The target is a phage protein with the sequence MTEKLGVLLVDVPEPKRFYYMYVMDIEIGGKTVYTTDESDDREDVIDDAYKCIQEEAKKYPQFRWVALEELE

The starting binder is a nanobody (VHH), numbered sequentially along its chain: DVQLVESGGGLVQPGGSLRLSCAASGRTNGSALMGWFRQAPGKEREFVVAIIGGVILKDAVSLEGRFTISRDNAKNTVYLQINSLRPEDTAVYYCASDLSRILDGYRDPAAYDYWGQGTLVTVSS

Predicted starting complex, target first:
């Protein structure tokens, strides 16, 4: 049974301009680079955010992991 | 089926400033690579600067610090702020986009699938 996938969110102090700040991955020169982006749109997060299982998220305690089905 | 529309070009004095805008519509929702290129008379199209998420991708033109790229995700618009304008900055400025997350060729116009019509910047000499 496959572990649930989720995204890594950044908790931003108020006031914030966007509802979500999330981690995304890109590839430059064969290397993965992680960055963040912001959106009010849940669909943007689902489409663009880095997906990982909760166990992997433990490597990044500065981010809050949220399962895809629980993303509000 | 991405559409890009540049605006903000015009005639300016040396030392002046302009802010160019690139409004995107269609299927650019989410984080796409957005780049600015320019083409001076008689020259090939030249990479200026690009952005994806929080990453800014620069080259020699933009490394001098006169060019600042920014995004407004709420408006699906990318801006190019050009300061301390010089006559050699005279060019048509193009906005371009690519939806790939593999960005090895971000300096190469051939790597971008979508292009705007361009906006002319003229700096008087």
């Amino acid at each position: 049974m496959t572990e649930k996938l989720g995204v890594l969110l950044v908790d931003v102090p108020e006031p914030k301009r966007f509802y979500y700040m999330y981690v995304m991955d890109i590839e430059i020169g064969g290397k993965t680079v992680y960055t963040t982006d912001e959106s009010d749109d849940r669909e943007d997060v689902i489409d663009d955010a880095y997906k990982c299982i909760q166990e992997e998220a433990k490597k990044y305690p500065q981010f809050r992991w949220v399962a895809l089905e629980e993303l509000e | 089926d991405v559409q890009l529309v540049e605006s903000g070009g015009g005639l300016v004095q040396p030392g002046g400033s302009l802010r160019l805008s690139c409004a995107a519509s269609g299927r650019t929702n989410g984080s796409a690579l957005m780049g600015w290129f320019r083409q001076a008379p008689g020259k090939e199209r030249e990479f200026v600067v690009a952005i994806i998420g929080g990453v800014i991708l620069k080259d020699a033109v933009s490394l001098e610090g006169r060019f600042t790229i920014s995004r407004d995700n709420a408006k699906n618009t990318v801006y190019l702020q050009i300061n301390s304008l010089r006559p050699e900055d005279t060019a048509v400025y193009y906005c371009a986009s690519d939806l790939s997350r593999i960005l090895d060729g971000y300096r190469d116009p051939a790597a971008y699938d979508y292009w705007g019509q361009g906006t002319l910047v003229t700096v008087s000499s």

All structures and binding outcomes described here are predictions from modelled complexes, not measurements.

The first trial combines I102V and L103N in the binder's CDR3, and predicted binding is weaker than for the starting design. Originally, Ile102 rests against target Glu27, while Leu103 lies against target Ile26 and Ile28 and forms a backbone hydrogen bond with Glu27. The substitutions remove nonpolar surface beside this target strand, which may matter, but the variant cannot be placed reliably. The starting design remains the current lead.

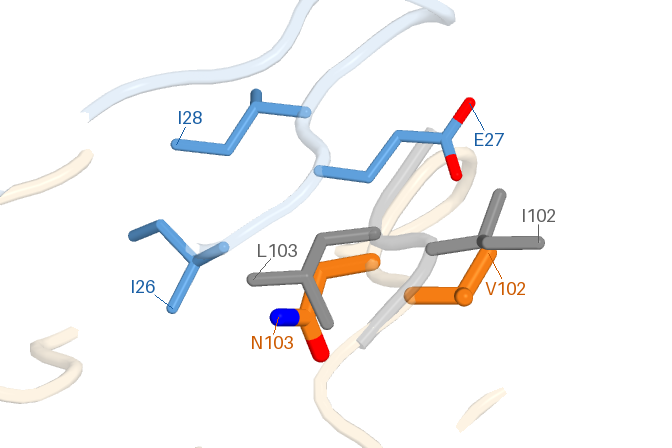
L103N and I102V beside target Ile26, Glu27 and Ile28, with old side chains in gray, new ones in orange and target residues in blue. Here and below, any dashes link polar atoms that lie close in one sampled model; a bond that most other predictions lack is treated as absent in the text.

S31Y in CDR1 with I52R in CDR2 ranks far worse. In the lead, Ser31 hydrogen-bonds to target Tyr22, Asp37 and, through its backbone, Asp48, and also touches Met24. Ile52 covers target Met24 and Ile26. No dependable model of the variant emerges, but tyrosine could crowd the serine's polar site, and arginine would bring charge onto a hydrophobic patch.

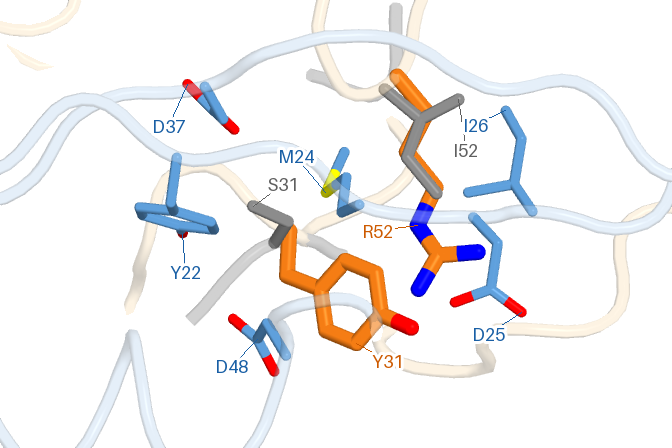
S31Y and I52R with target Tyr22, Met24, Ile26, Asp37 and Asp48.

Pairing N29P in CDR1 with G53A in CDR2 is predicted to be severely damaging. Binder Asn29 only grazes target Asp44 and Asp48, as Gly53 does Met24 and Thr35 to Asp37. The variant's placement is uncertain, and such light contacts explain little. Both substitutions restrict the backbone, so altered loop shape is a possible cause.

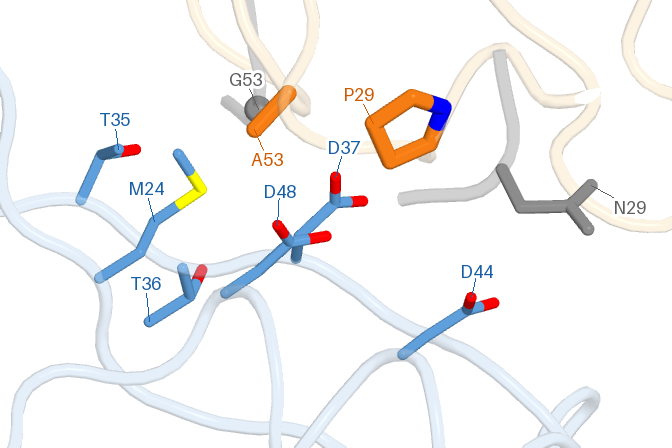
G53A and N29P, laid onto the earlier design's pose, near target Met24, Thr35 to Asp37, Asp44 and Asp48.

When N29P is instead accompanied by A111E in CDR3, predicted binding is reduced. Binder Ala111 has no persistent contact with the target, and the new contacts cannot be determined. Proline may distort CDR1, or the added glutamate may be unfavorable near so acidic a target.

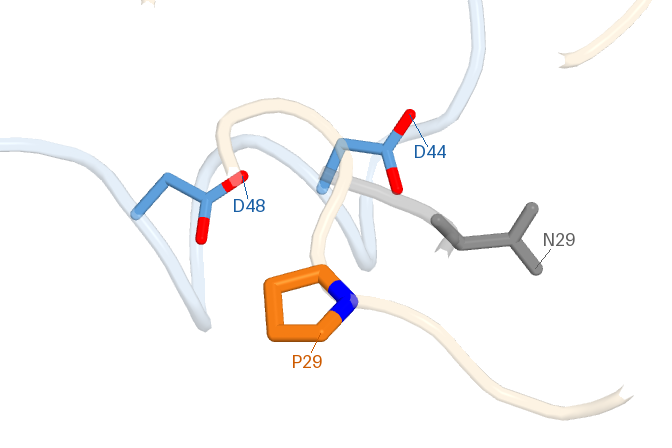
N29P beside target Asp44 and Asp48.

G53D with I102L is predicted to be strongly deleterious and yields no trustworthy arrangement of the complex. Aspartate puts a negative charge where binder Gly53 approaches target Asp37, inviting both crowding and repulsion. Leucine reshapes the side chain that meets target Glu27, and its share of the loss is unknown.

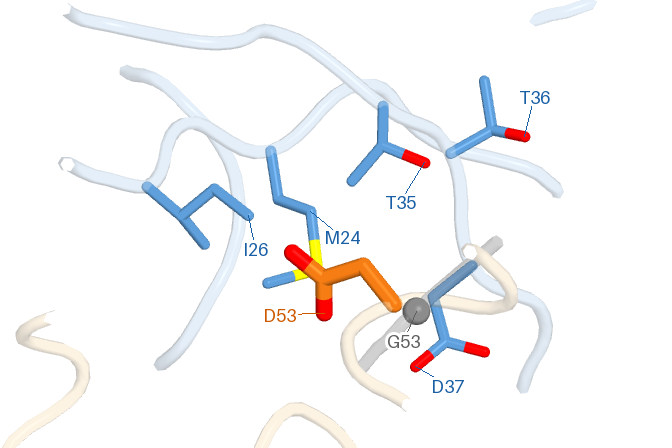
G53D, laid onto the earlier design's pose, with target Met24, Ile26 and Thr35 to Asp37.

The next trial, T28I in CDR1 with I102V, ranks worse. Binder Thr28 makes no lasting target contact in the lead, and valine merely trims a carbon from the side chain against target Glu27. With the variant's position unresolved, the contacts do not account for the result.

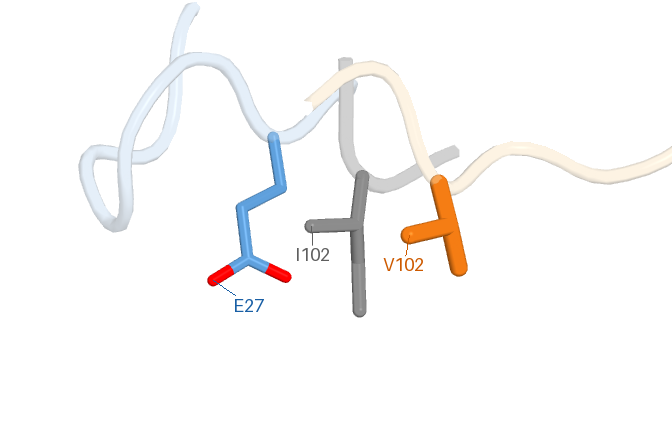
I102V next to target Glu27.

Predicted binding is weaker with G53S, I102Y and D104E together. Serine adds a side chain at the close approach of binder Gly53, and tyrosine adds a ring beside target Glu27. In CDR3, Asp104 hydrogen-bonds to the backbone of target Gly29, a bond that the longer glutamate might misalign. These remain conjectures, since the variant has no reliable placement.

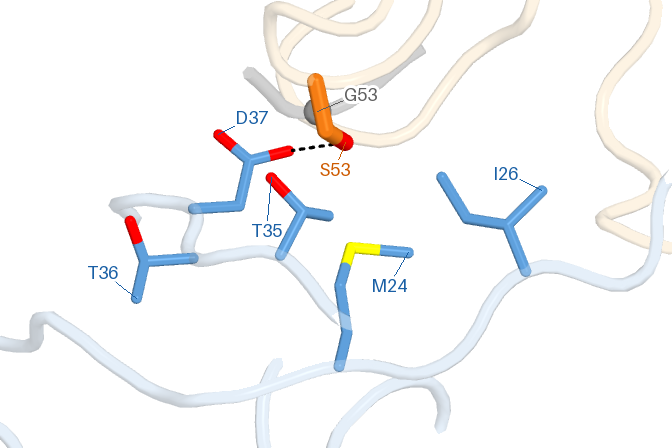
G53S among target Met24, Ile26 and Thr35 to Asp37.

S31R, G54V and D104L greatly reduce predicted binding. All three original binder residues form hydrogen bonds, including one from the backbone of Gly54 in CDR2 to target Thr35. Arginine may be too large for the serine's site despite the nearby acids, valine may strain the loop, and leucine's side chain cannot bond to target Gly29. The model is too uncertain to distinguish these effects.

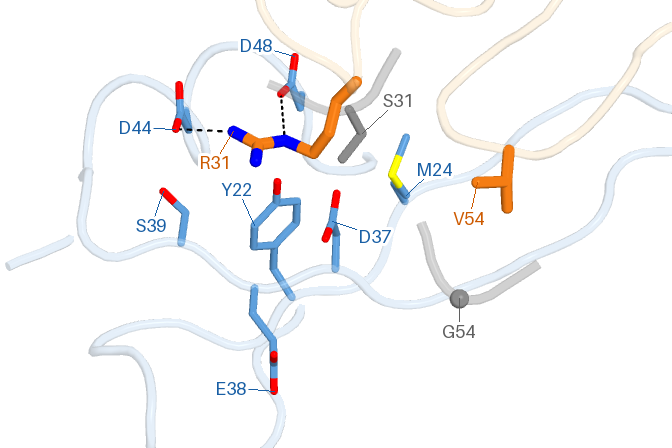
S31R and G54V with target Tyr22, Met24, Asp37 to Ser39, Asp44 and Asp48.

L99F with I102V, both in CDR3, is predicted to be advantageous. Val102 keeps the contact with target Glu27, and neither leucine nor phenylalanine at binder position 99 steadily touches the target. Elsewhere, binder Leu57 gains a contact with target Ile28. Since I102V also appeared in two poorer variants, Phe99 may be helping indirectly by supporting the loops, although it is not tested alone. This variant becomes the current lead.

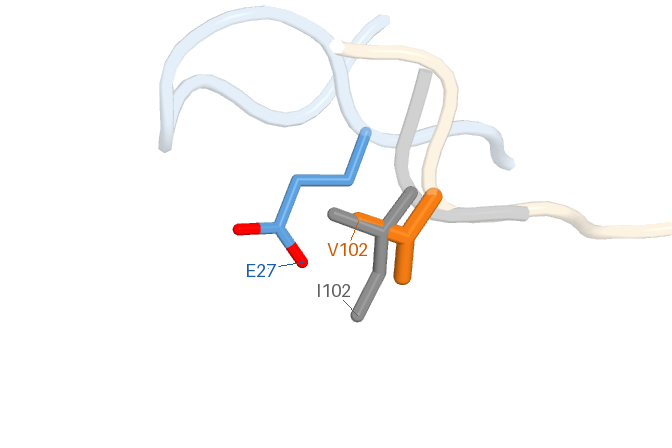
I102V alongside target Glu27.

Against this lead, G30Y, I52L and G53H rank far worse. The backbone of binder Gly30 in CDR1 hydrogen-bonds to target Asp44, Ile52 covers Met24 and Ile26, and Gly53 skims Thr35 to Asp37. The variant finds no well-defined position, plausibly because two rings replace glycines lying close to the target.

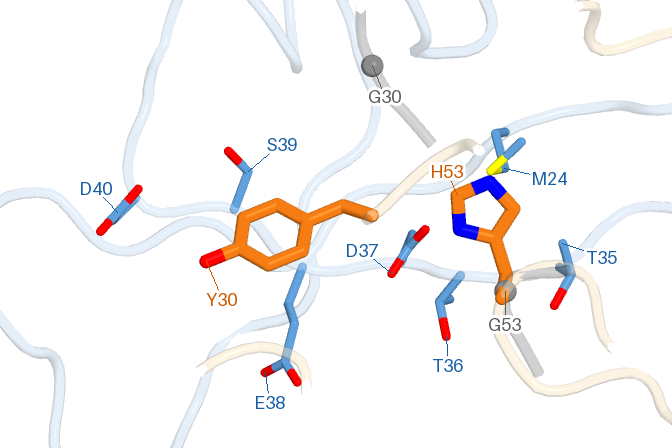
G30Y and G53H, laid onto the earlier design's pose, near target Met24 and Thr35 to Asp40.

A large drop in predicted binding follows S31D, R101I and D104S. Binder Arg101 in CDR3 forms a salt bridge with target Asp48 and pairs its backbone with Glu27. Isoleucine cannot make that bridge, aspartate at binder position 31 would face target Asp37 and Asp48, and Ser104 may fall short of Gly29. Poorer charge complementarity is a reasonable inference, though the new contacts are unknown.

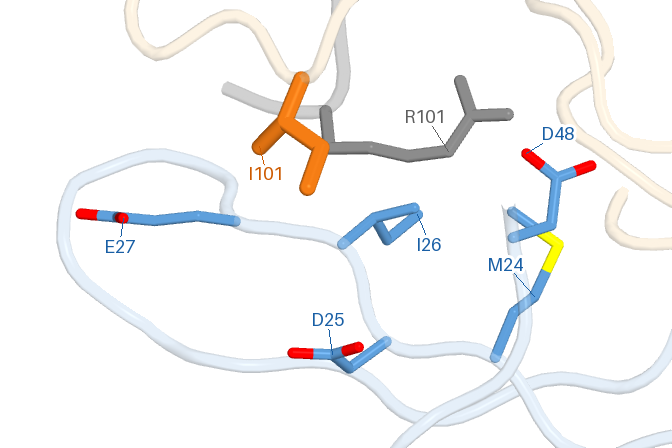
R101I, laid onto the earlier design's pose, with target Met24 to Glu27 and Asp48.

R101K with V102A is predicted to be deleterious. Binder Lys101 preserves the salt bridge to target Asp48 but loses the backbone bond to Glu27, and Ala102 no longer holds against Glu27. Binder Ile52 also loses contact with target Met24. Keeping the charge therefore seems insufficient when the fit of CDR3 along the target strand loosens.

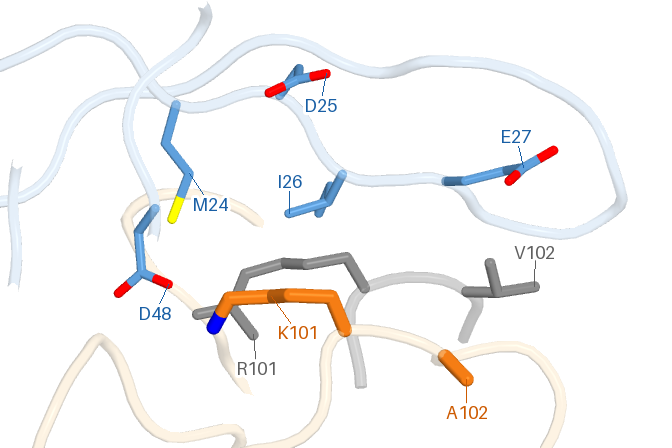
R101K and V102A beside target Met24 to Glu27 and Asp48.

With G54V, D104R and Y106F, predicted binding is much weaker and the complex is poorly defined. In the lead, the backbone of binder Gly54 bonds to target Thr35 and Thr36, Asp104 bonds to Gly29, and Tyr106 in CDR3 brushes Ile28. Branched valine could disturb the first of these sites and charge reversal the second, while the lost tyrosine hydroxyl has no evident role at the interface.

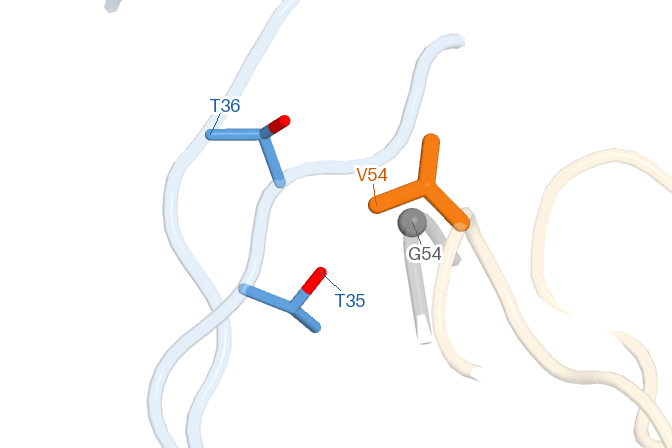
G54V next to target Thr35 and Thr36.

I52F with G54Q improves predicted binding. Binder Phe52 retains target Met24 and Ile26 and also reaches Thr35, suggesting that the ring covers this patch more fully. Gln54 keeps the backbone bond to Thr35, though not to Thr36, so glycine is not essential here. Binder Arg101 gains a salt bridge with target Asp25 and hydrogen bonds to the backbones of Asp25 and Asp48. Binder Gly30 and Leu57 lose their contacts with target Asp44 and Ile28, respectively. Both substitutions pass into the current lead.

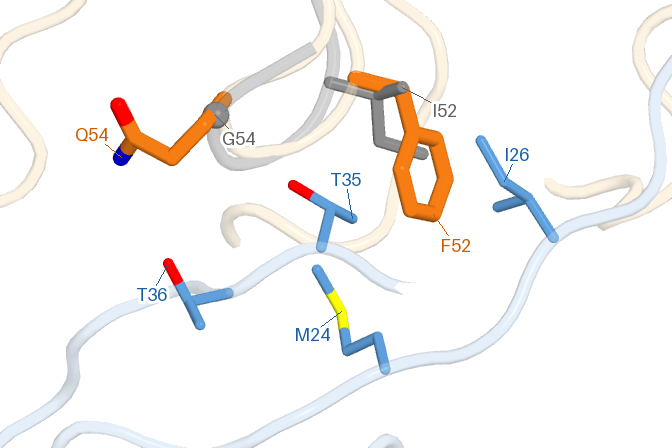
I52F and G54Q with target Met24, Ile26, Thr35 and Thr36.

Adding A32P and L33A in CDR1 together with L103N is predicted to be beneficial. Binder Pro32 rests against target Met24 and Asp48, where alanine made no steady contact, while position 33 still makes none. Asn103 gives up leucine's contact with target Ile26 but retains a backbone hydrogen bond to Glu27. Binder Phe99 now meets Ile26, Phe52 extends to Asp25 and Leu57 regains Ile28, whereas Arg101 releases Asp25 and framework Asp72 loses its salt bridge with target Arg17. L103N was part of a poorer variant earlier, so its effect may depend on other residues covering Ile26. All three substitutions are carried forward.

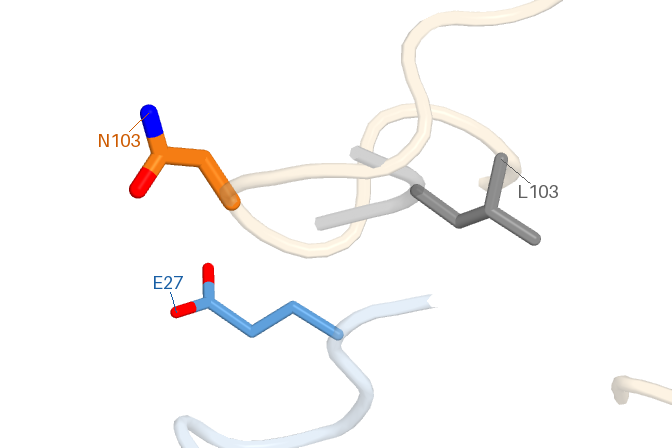
L103N at target Glu27, with the old binder laid onto the new pose.

Q54V with D104M ranks far worse than this new lead. The hydrogen bonds from binder Gln54 to target Thr35 and from Asp104 to Gly29 cannot be followed in the uncertain model. Valine branches next to the backbone and may suit this loop less than glycine or glutamine, but every trial containing it also replaces Asp104.

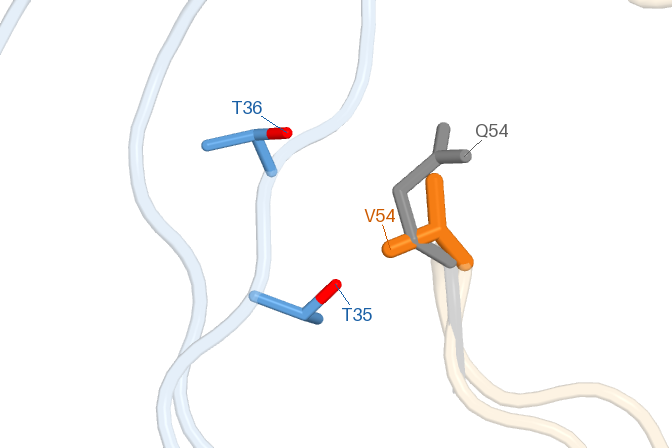
Q54V, laid onto the earlier design's pose, beside target Thr35 and Thr36.

G53S with D104S is predicted to be highly damaging, again without a dependable placement. Binder Gly53 lies close to target Met24, Thr35 and Thr36, where even serine may not fit. Serine at binder position 104 lacks the reach and charge of the aspartate that bonds to target Gly29. Either change could be responsible.

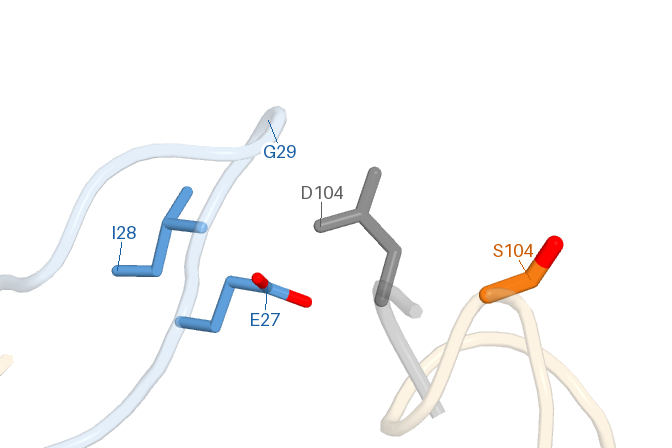
D104S, laid onto the earlier design's pose, near target Glu27, Ile28 and Gly29.

Restoring three original residues through F52I, Q54G and N103L makes predicted binding far weaker. The reversal removes the binder's ring over target Met24 to Ile26 and Thr35, and changes the residues whose backbones bond to Thr35 and Glu27. No reliable complex results, although the restored residues served in earlier leads. Pro32 and Ala33 thus appear to depend on one or more of Phe52, Gln54 and Asn103.

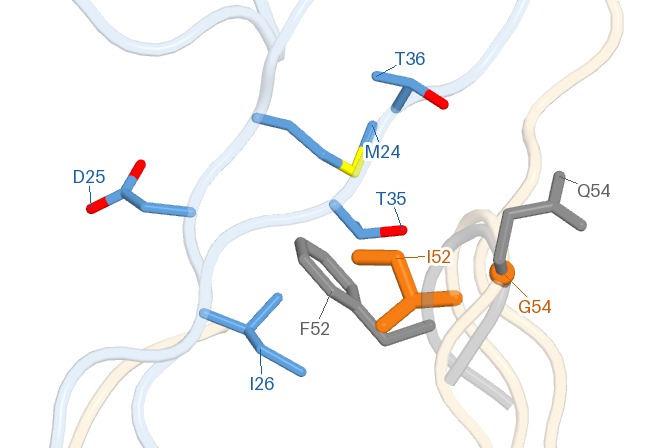
F52I and Q54G with target Met24 to Ile26, Thr35 and Thr36.

The best design overall carries A32P, L33A, I52F, G54Q, L99F, I102V and L103N. It ranks far better than the start, and its predicted interface is moderately confident. Its sequence is DVQLVESGGGLVQPGGSLRLSCAASGRTNGSPAMGWFRQAPGKEREFVVAIFGQVILKDAVSLEGRFTISRDNAKNTVYLQINSLRPEDTAVYYCASDFSRVNDGYRDPAAYDYWGQGTLVTVSS

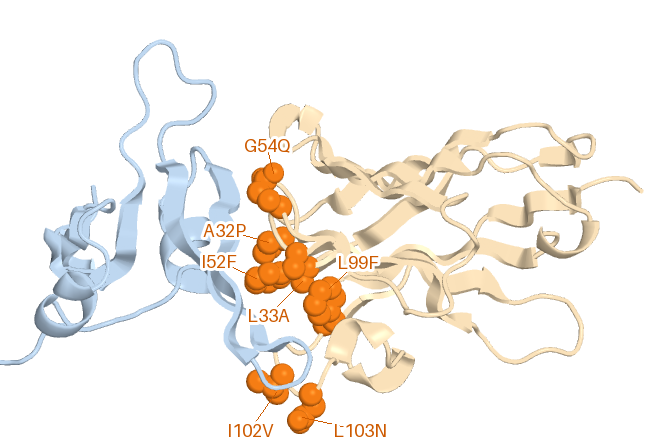
The final complex, with the target in pale blue, the binder in pale orange and side chains that differ from the start as orange spheres.

For this target, the predictions favor nonpolar cover of the strand residues Met24, Ile26 and Ile28 and of nearby Thr35. The binder supplies this through an aromatic Phe52, supported by Pro32, Val55, Leu57 and Phe99. They also favor positive charge facing the surrounding acids, with binder Arg101 and Arg27 at target Asp48 and framework Arg71 at Asp37. Binder Asn73 adds hydrogen bonds to target Asp37 and Glu38 and a contact with Phe18. Backbone bonds from binder positions 101 and 103 to target Glu27, and from 54 to Thr35, hold the loops along the strands, with a medium-sized nonpolar side chain at 102 resting against Glu27.

The predictions further favor keeping binder Gly53, a small neutral residue at 31, and Asp104 for its bond to target Gly29. They disfavor proline at binder position 29, a bulky ring at 30, charge at 52, valine at 54 and replacement of Arg101. Because every trial changes several residues, these preferences are inferred from combinations, and a substitution's value may depend on its neighbors.